# Shaping a minibinder against a Mut7-C RNAse domain

The target is a Mut7-C RNAse domain-containing protein from Candidatus Bathyarchaeota, possibly one domain of it: MRGSNSGRRRVKFIADAMLGKLVRWLRMLGEDVTYSNRFEDAELIAVAEKEHRVLLTRDSELHKRATSKGVAAFYVEGLTEAEKLAELAGRFGFTLAIDLKRSRCPRCNAEIQVTPKQKLAGKVEKTTLIYYNEFWKCSKCGRIYWQGAHWRGIRATLEEAKKIKGQQQLKFI

The starting binder has 64 residues: QEDFDIEEYEYFEDFEDVFEQHTGKNSWFGWLHYDELPKEEREEILKQLRKKIKERKKKKKKKK

Backbone model:
Amino acid sequence: MRGSNSGRRRVKFIADAMLGKLVRWLRMLGEDVTYSNRFEDAELIAVAEKEHRVLLTRDSELHKRATSKGVAAFYVEGLTEAEKLAELAGRFGFTLAIDLKRSRCPRCNAEIQVTPKQKLAGKVEKTTLIYYNEFWKCSKCGRIYWQGAHWRGIRATLEEAKKIKGQQQLKFI
Amino acid sequence: QEDFDIEEYEYFEDFEDVFEQHTGKNSWFGWLHYDELPKEEREEILKQLRKKIKERKKKKKKKK
Repeated sequence: MRGSNSGRRRVKFIADAMLGKLVRWLRMLGEDVTYSNRFEDAELIAVAEKEHRVLLTRDSELHKRATSKGVAAFYVEGLTEAEKLAELAGRFGFTLAIDLKRSRCPRCNAEIQVTPKQKLAGKVEKTTLIYYNEFWKCSKCGRIYWQGAHWRGIRATLEEAKKIKGQQQLKFI
Repeated sequence: QEDFDIEEYEYFEDFEDVFEQHTGKNSWFGWLHYDELPKEEREEILKQLRKKIKERKKKKKKKK
């Protein structure tokens, strides 16, 4: 196991308004992604520059404007979330697996923390508290999360992304 | 009429808000459950979403 404090570089992102689903995926994967549907193109570029974020976009003109100003930008070509995740994991090297200790709040980008079930009475429906034992709470917005029935679909999307990423790497033979 | 396609629209946050309000839950990716809801429930969510989008467009235009 590495014991070094050095060199933990994490690429940070900002995404245009049309990538909202992708943002939630990236935050779950532990990536720091700024997102607001209120940002205009100039604001996206300015925030990307000021905060040293890679601008994710599907708008070719926004991509051109950003790169002409020396701002890091990436044009997202994938059509499905799995395709987009594969593309980004290939380019930026993050792992296509959710580790909830590293996940960020999908809604607000803040840290989430395991929350004892005993502290959630009155804040979560009783039936949910009966059926689930692990809960996470966002440190900023207070939203409470658990691994409901749809977690299977989340895993399936990540497995598809892994397959697509592997296929893309094999094309160079 | 035609189903609303929320995957690439700029209204994704509005959809999330409406979905959370309607279901009373904020599961990780609540929208993954949307297609499994009864038709009547899906239609009510879409009705509220369209109303919310209209209200947002009115506010955008009045902020000149």

Every complex described here is modelled, and every outcome is predicted from those models rather than measured.

The target's site has a basic patch formed by Lys21, Arg24, Arg107 and Arg143, which faces acidic residues on the binder's first two helices. Beside it, a hydrophobic pocket that includes target Trp25, Met28, Pro106, Trp151 and Ile154 receives binder loop residues Trp28 and Phe29. Target His150 borders this pocket, while Met18, Asn37 and Arg38 lie in loops at the site's edge.

Each variant is made from, and compared with, the template: the best design so far.

## The edges of the site

E10K, in the binder's first helix, leaves predicted affinity about the same and is not kept. Glu10 only grazes target Ala17 and Asn37, while Lys10 makes a backbone hydrogen bond to Asn37. Such a bond needs no particular side chain, and charge seems to matter little here.

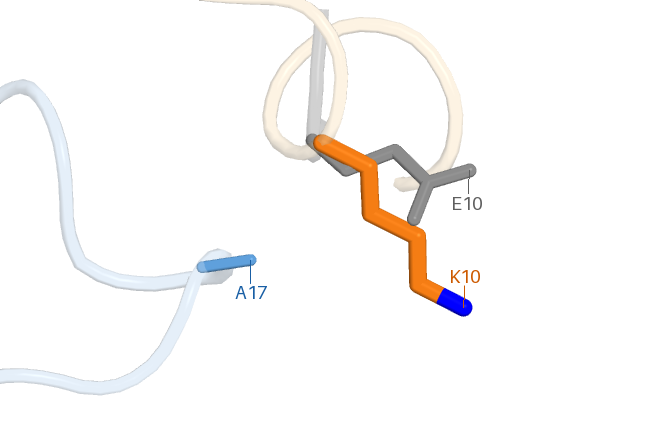
E10K beside target Ala17, with the old side chain in gray, the new one in orange and the target in blue. Here and below, any dashes link polar atoms that lie close in one sampled model; only those that persist from model to model count as bonds in the text.

L32M, in the third helix, ranks level with the template, so leucine stays. Leu32 rests against target His150; methionine lies against Ile154 instead, and binder Trp31 loses its packing with target Arg24. The longer, more flexible side chain appears merely to trade contacts.

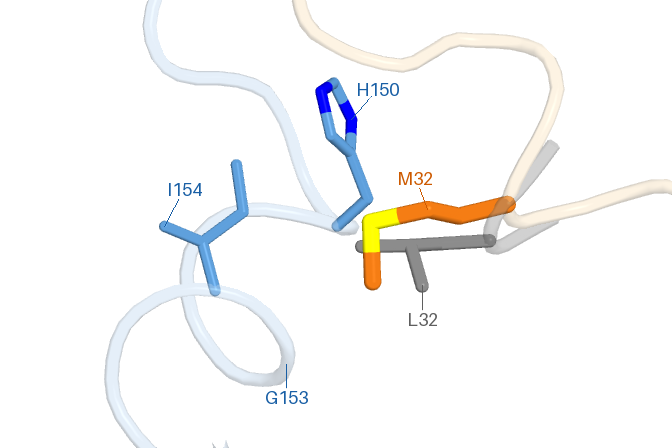
L32M with target His150, Gly153 and Ile154.

## The arginine patch and its surroundings

E13D, in the second helix, is predicted to bind more tightly and becomes the template. Glu13 lies against target Tyr35 and Asn37. Asp13 keeps the Tyr35 contact and forms salt bridges with target Arg24 and Arg107. Nearby, binder Asp17 gains a bridge to target Arg143, while binder Glu20 loses one to Arg107. The charge is unchanged, so the gain probably comes from geometry: a side chain one methylene shorter places the carboxylate where both arginines can reach it.

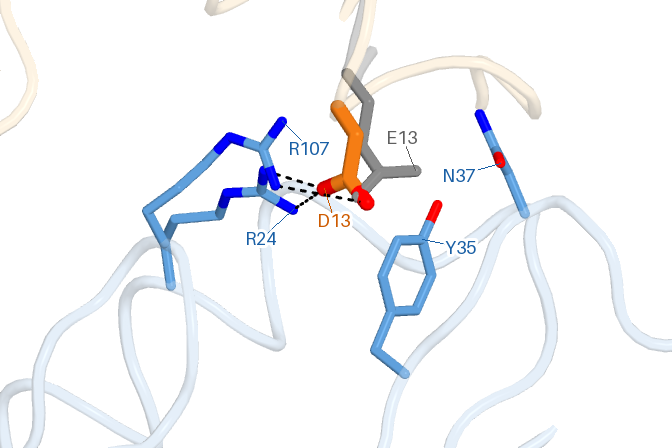
E13D with target Arg24, Tyr35, Asn37 and Arg107.

Y11G+D13E+E16D ranks far worse and is dropped. In the template, Tyr11 brushes target Asn37, while Asp13 and Glu16 each pair with target Arg24 and Arg107. The variant cannot be placed reliably, so its contacts are unknown. It undoes the previous gain, shortens another bridging acid and adds a flexible glycine, any of which could contribute.

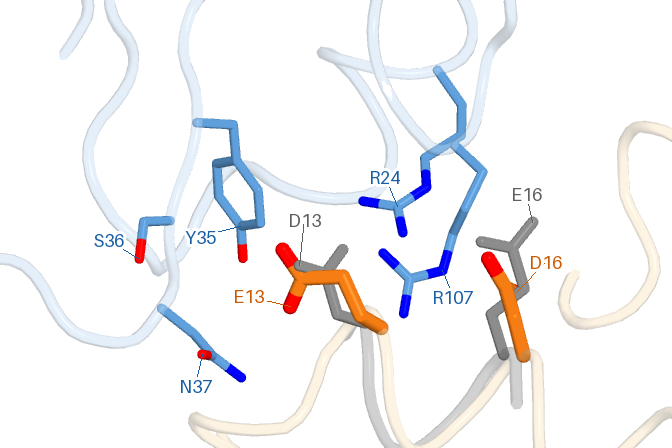
D13E+E16D, laid onto the template's pose, with target Arg24, Tyr35, Asn37 and Arg107.

Y11W+D14N+L32A brings a large predicted loss and is discarded. Template Asp14 hydrogen-bonds to target Asn37, whereas Tyr11 and Leu32 touch the target only lightly. No dependable binding arrangement emerges for the variant. Removing a negative charge and trimming a hydrophobic side chain may both hurt, but these modest contacts do not explain so large a drop.

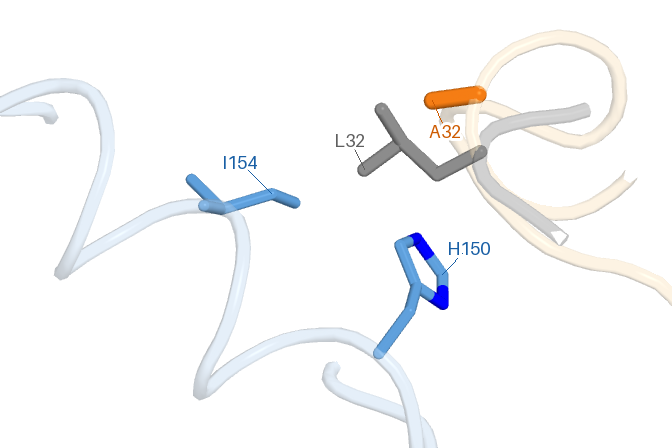
L32A with target His150 and Ile154.

## The hydrophobic pocket and the surface around Lys21

With N26P, predicted affinity is lower, and the template stands. Asn26 lies against target Trp146, in the binder loop that delivers Trp28 to the pocket. The variant's position on the target is uncertain. Proline restricts the backbone and lacks an amide hydrogen, so it may distort this loop.

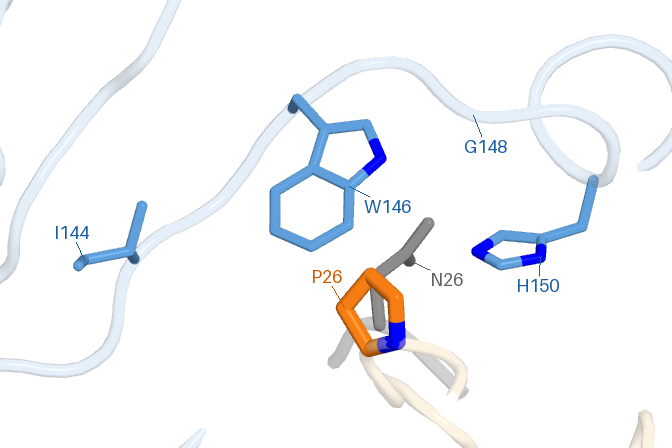
N26P, laid onto the template's pose, with target Ile144, Trp146, Gly148 and His150.

Y9E, in the first helix, makes no appreciable difference to the ranking and is set aside. Tyr9 skims target Ala17, Met18 and Tyr35. Glu9 forms a salt bridge with target Lys84 but also approaches target Glu81, so attraction and repulsion may cancel. Binder Glu7 also stops packing against target Lys21.

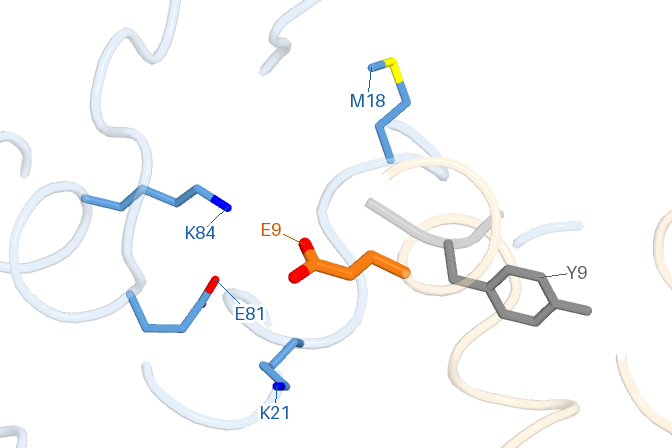
Y9E with target Met18, Lys21, Glu81 and Lys84.

F12H+D17K+N26D is predicted to bind far more weakly and is rejected. In the template, Phe12 covers target Gly20, Lys21 and Arg24, Asp17 bridges target Arg107 and Arg143, and Asn26 meets target Trp146. The variant yields no trustworthy complex. A lysine facing arginines is a plausible culprit, but its effect cannot be separated from the more polar ring at position 12 or the new charge in the loop.

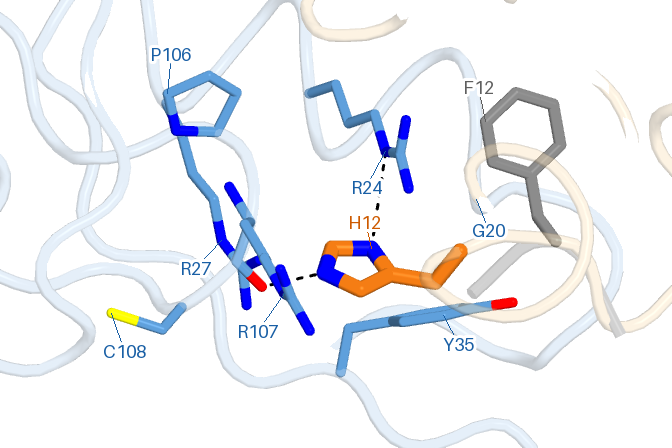
F12H with nearby target residues, including Gly20, Arg24, Tyr35 and Arg107.

Y9E+F29L+H33Q gives a predicted gain, and all three substitutions enter the template. Leu29 fits against the same target residues as Phe29 (Arg24, Trp25, Met28, Pro106 and Ile154) and adds a backbone hydrogen bond to target His150. Gln33 keeps the packing that His33 has with His150 and also hydrogen-bonds to it. Binder Trp28 gains a backbone-to-backbone bond with target Trp146, and binder Leu32 settles against Ile154.

Meanwhile, Glu9 takes over from binder Glu7 in packing against target Lys21, and the Glu7 salt bridge disappears. Since Y9E alone is neutral, a better fit around the pocket is the likelier cause, though neither F29L nor H33Q can be credited individually.

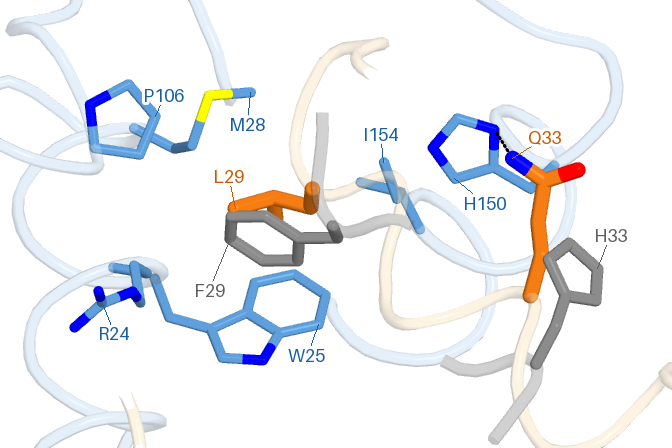
F29L+H33Q with target Arg24, Trp25, Met28, Pro106, His150 and Ile154.

## The flank around target Met18

I6E, in the first helix, ranks better and is carried forward. Ile6 has no stable contact with the target, whereas Glu6 lies against target Met18, as binder Glu10 now does. The hydrogen bond to the backbone of target Trp146 passes from binder Trp28 to Ser27. The gain could reflect the new packing or the replacement of a hydrophobic side chain that has no target partner.

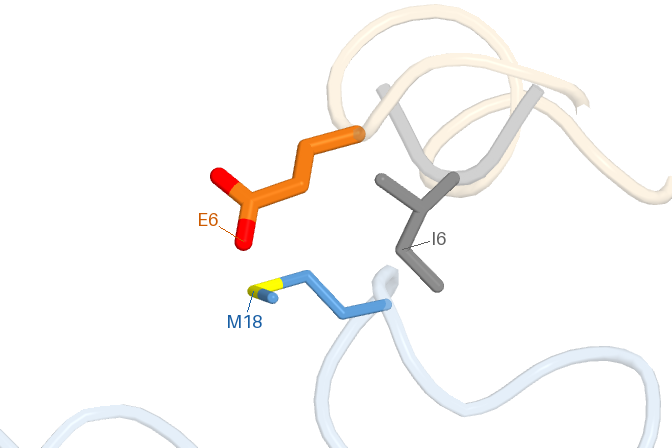
I6E with target Met18.

E6T leaves predicted affinity essentially unchanged, and Glu6 stays. Threonine hardly reaches target Met18, which suggests that glutamate's packing there contributes little.

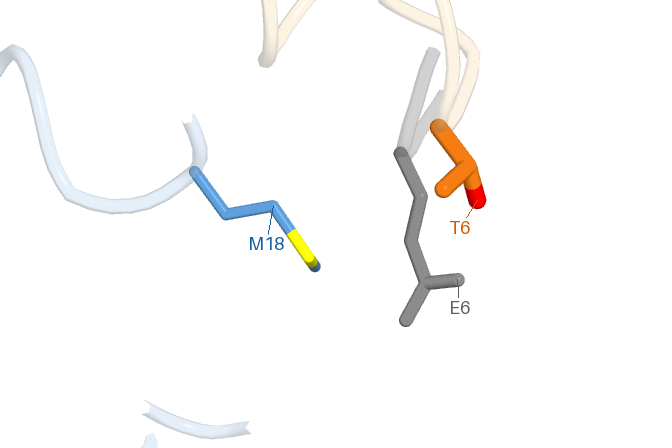
E6T with target Met18.

F12M, in the second helix, ranks about the same and is not adopted. Methionine covers target Gly20, Lys21 and Arg24 just as phenylalanine does. The first helix picks up contacts, including binder Phe4 with Lys21, while binder Asp17 loses its bridge to target Arg143. Nonpolar bulk against the long stems of lysine and arginine seems sufficient, with or without a ring.

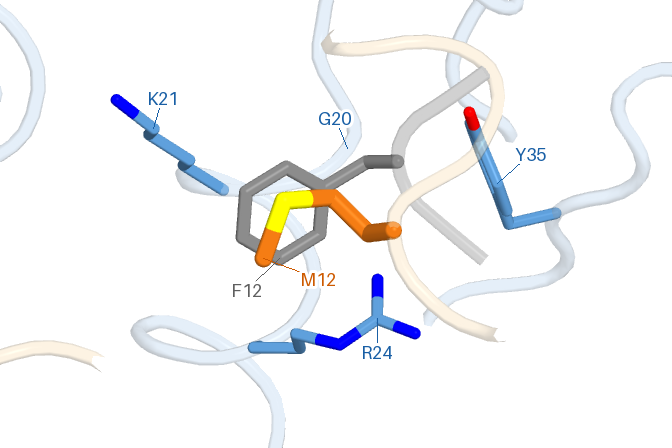
F12M with target Gly20, Lys21, Arg24 and Tyr35.

E10P produces a predicted loss, so the template is retained. Glu10 lies against target Ala17 and Met18, but proline makes no lasting contact. Binder Asp13 also loses its packing and salt bridge with target Arg107. Since lysine is tolerated here in the starting design, the likely problem is proline's backbone constraint, which may disturb the first helix and shift the acids beyond it.

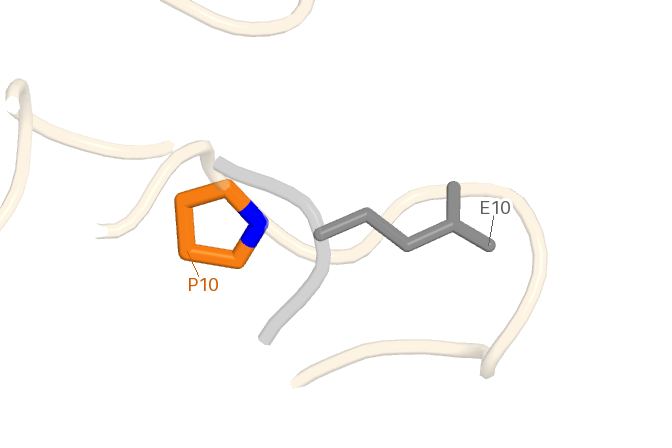
E10P, with the old binder laid onto the new pose and no target residue near enough to draw.

## Charged and nonpolar contacts across the site

K60M, in the fourth helix, has a neutral predicted effect and is not kept. Lys60 forms a salt bridge with target Glu40, while methionine finds no steady partner. This peripheral bridge appears dispensable, although new backbone hydrogen bonds from binder Trp28 and Leu29 may offset its loss.

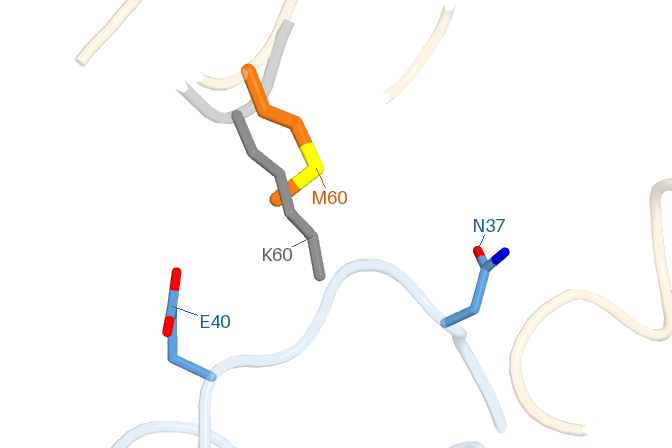
K60M with target Asn37 and Glu40.

E16D, in the second helix, is predicted to bind more weakly, and glutamate stays. Glu16 bridges both target Arg24 and Arg107, but Asp16 reaches only Arg24. The same shortening that helps at position 13 hurts here, suggesting that each acid's length must match its distance from the arginines.

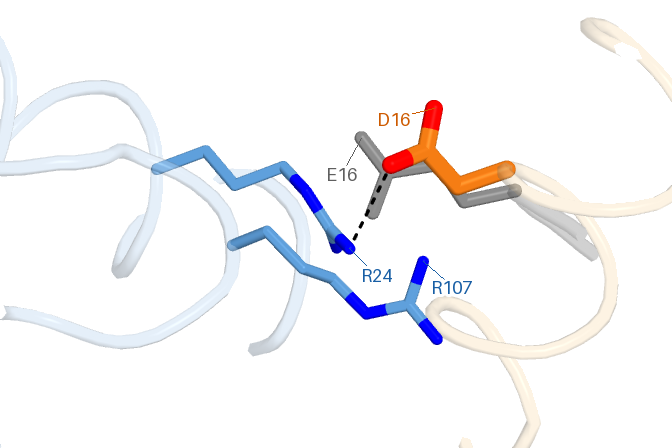
E16D with target Arg24 and Arg107.

E6S ranks on a par with the template, which keeps Glu6. Serine gives up the contact with target Met18 at no evident cost. Glutamate, threonine and serine all fare alike, so the earlier gain at this position probably comes from replacing isoleucine with something polar.

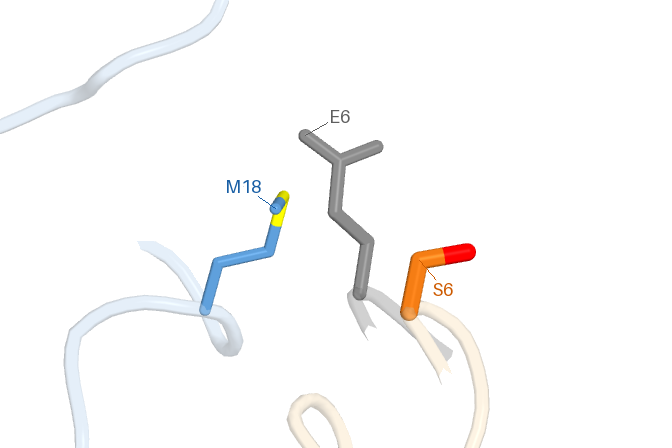
E6S with target Met18.

With R56F, in the fourth helix, predicted affinity is higher, and the variant becomes the template. Arg56 sits close to target Arg38, positive against positive, whereas Phe56 packs against that arginine. Binder Asp13 and Asp14 also gain backbone hydrogen bonds to target Asn37, though binder Ser27 loses its bond to target Trp146. Relief of repulsion probably helps, and aromatic rings are generally good partners for arginine.

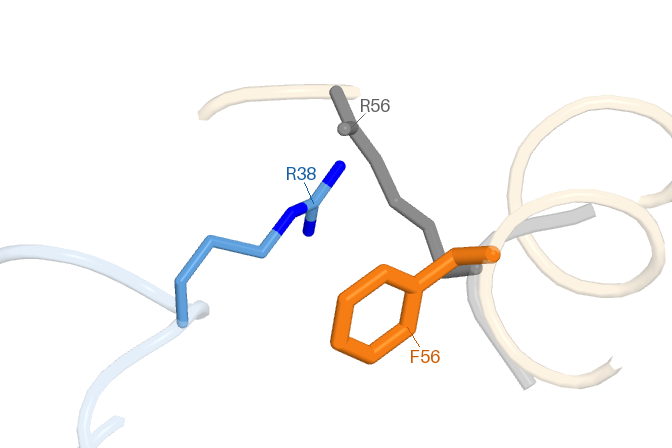
R56F with target Arg38.

D13L+E20R+L29E ranks far worse and is not carried forward. In the template, Asp13 pairs with target Arg24 and Arg107, Glu20 pairs with target Arg143, and Leu29 occupies the pocket. The modelling finds no convincing placement for the variant. Each substitution is suspect: one removes a bridging acid, one sets arginine against arginine, and one puts a charge among nonpolar side chains.

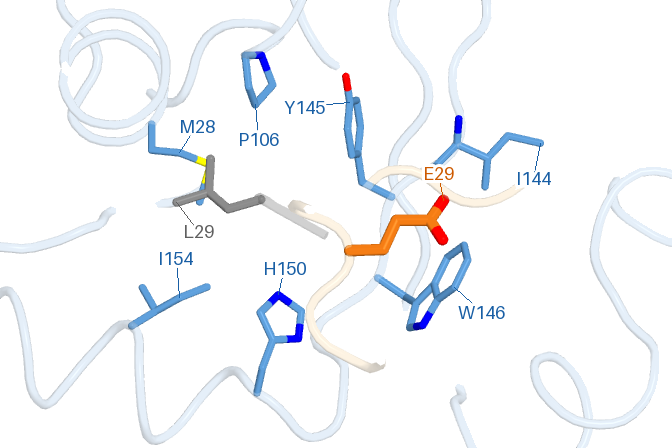
L29E, laid onto the template's pose, with target residues including Met28, Pro106, His150 and Ile154.

## The whole interface

The best design carries I6E+Y9E+E13D+F29L+H33Q+R56F and ranks far better than the start, with a confidently modelled interface.

Its sequence is: QEDFDEEEEEYFDDFEDVFEQHTGKNSWLGWLQYDELPKEEREEILKQLRKKIKEFKKKKKKKK

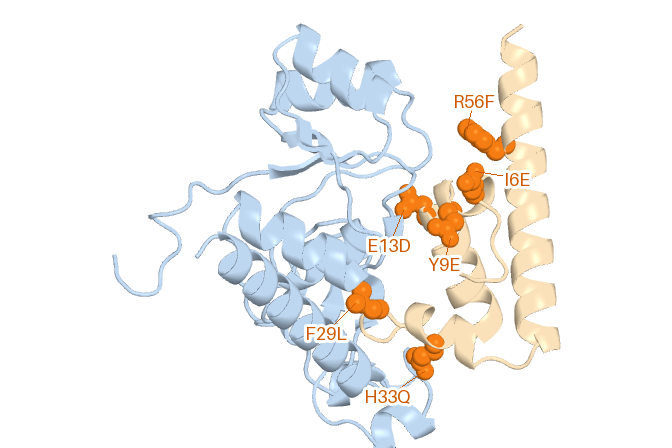
The final complex, with the target in pale blue, the binder in pale orange and the side chains that differ from the start as orange spheres.

The predictions favor an acidic second helix facing target Arg24, Arg107 and Arg143, with a short aspartate at binder position 13, a longer glutamate at 16, and supporting acids at 17 and 20. In the best-ranked binder, Trp28 and Leu29 fill the hydrophobic pocket, while Leu32 and Gln33 meet target His150. Binder position 12 suits a sizeable nonpolar residue, position 6 a polar one, and position 56 phenylalanine over arginine.

The predictions disfavor proline at binder positions 10 and 26, and acids of mismatched length at 13 and 16. Positive charge facing the arginine patch and charge inside the pocket also look best avoided, although that evidence comes only from combined substitutions.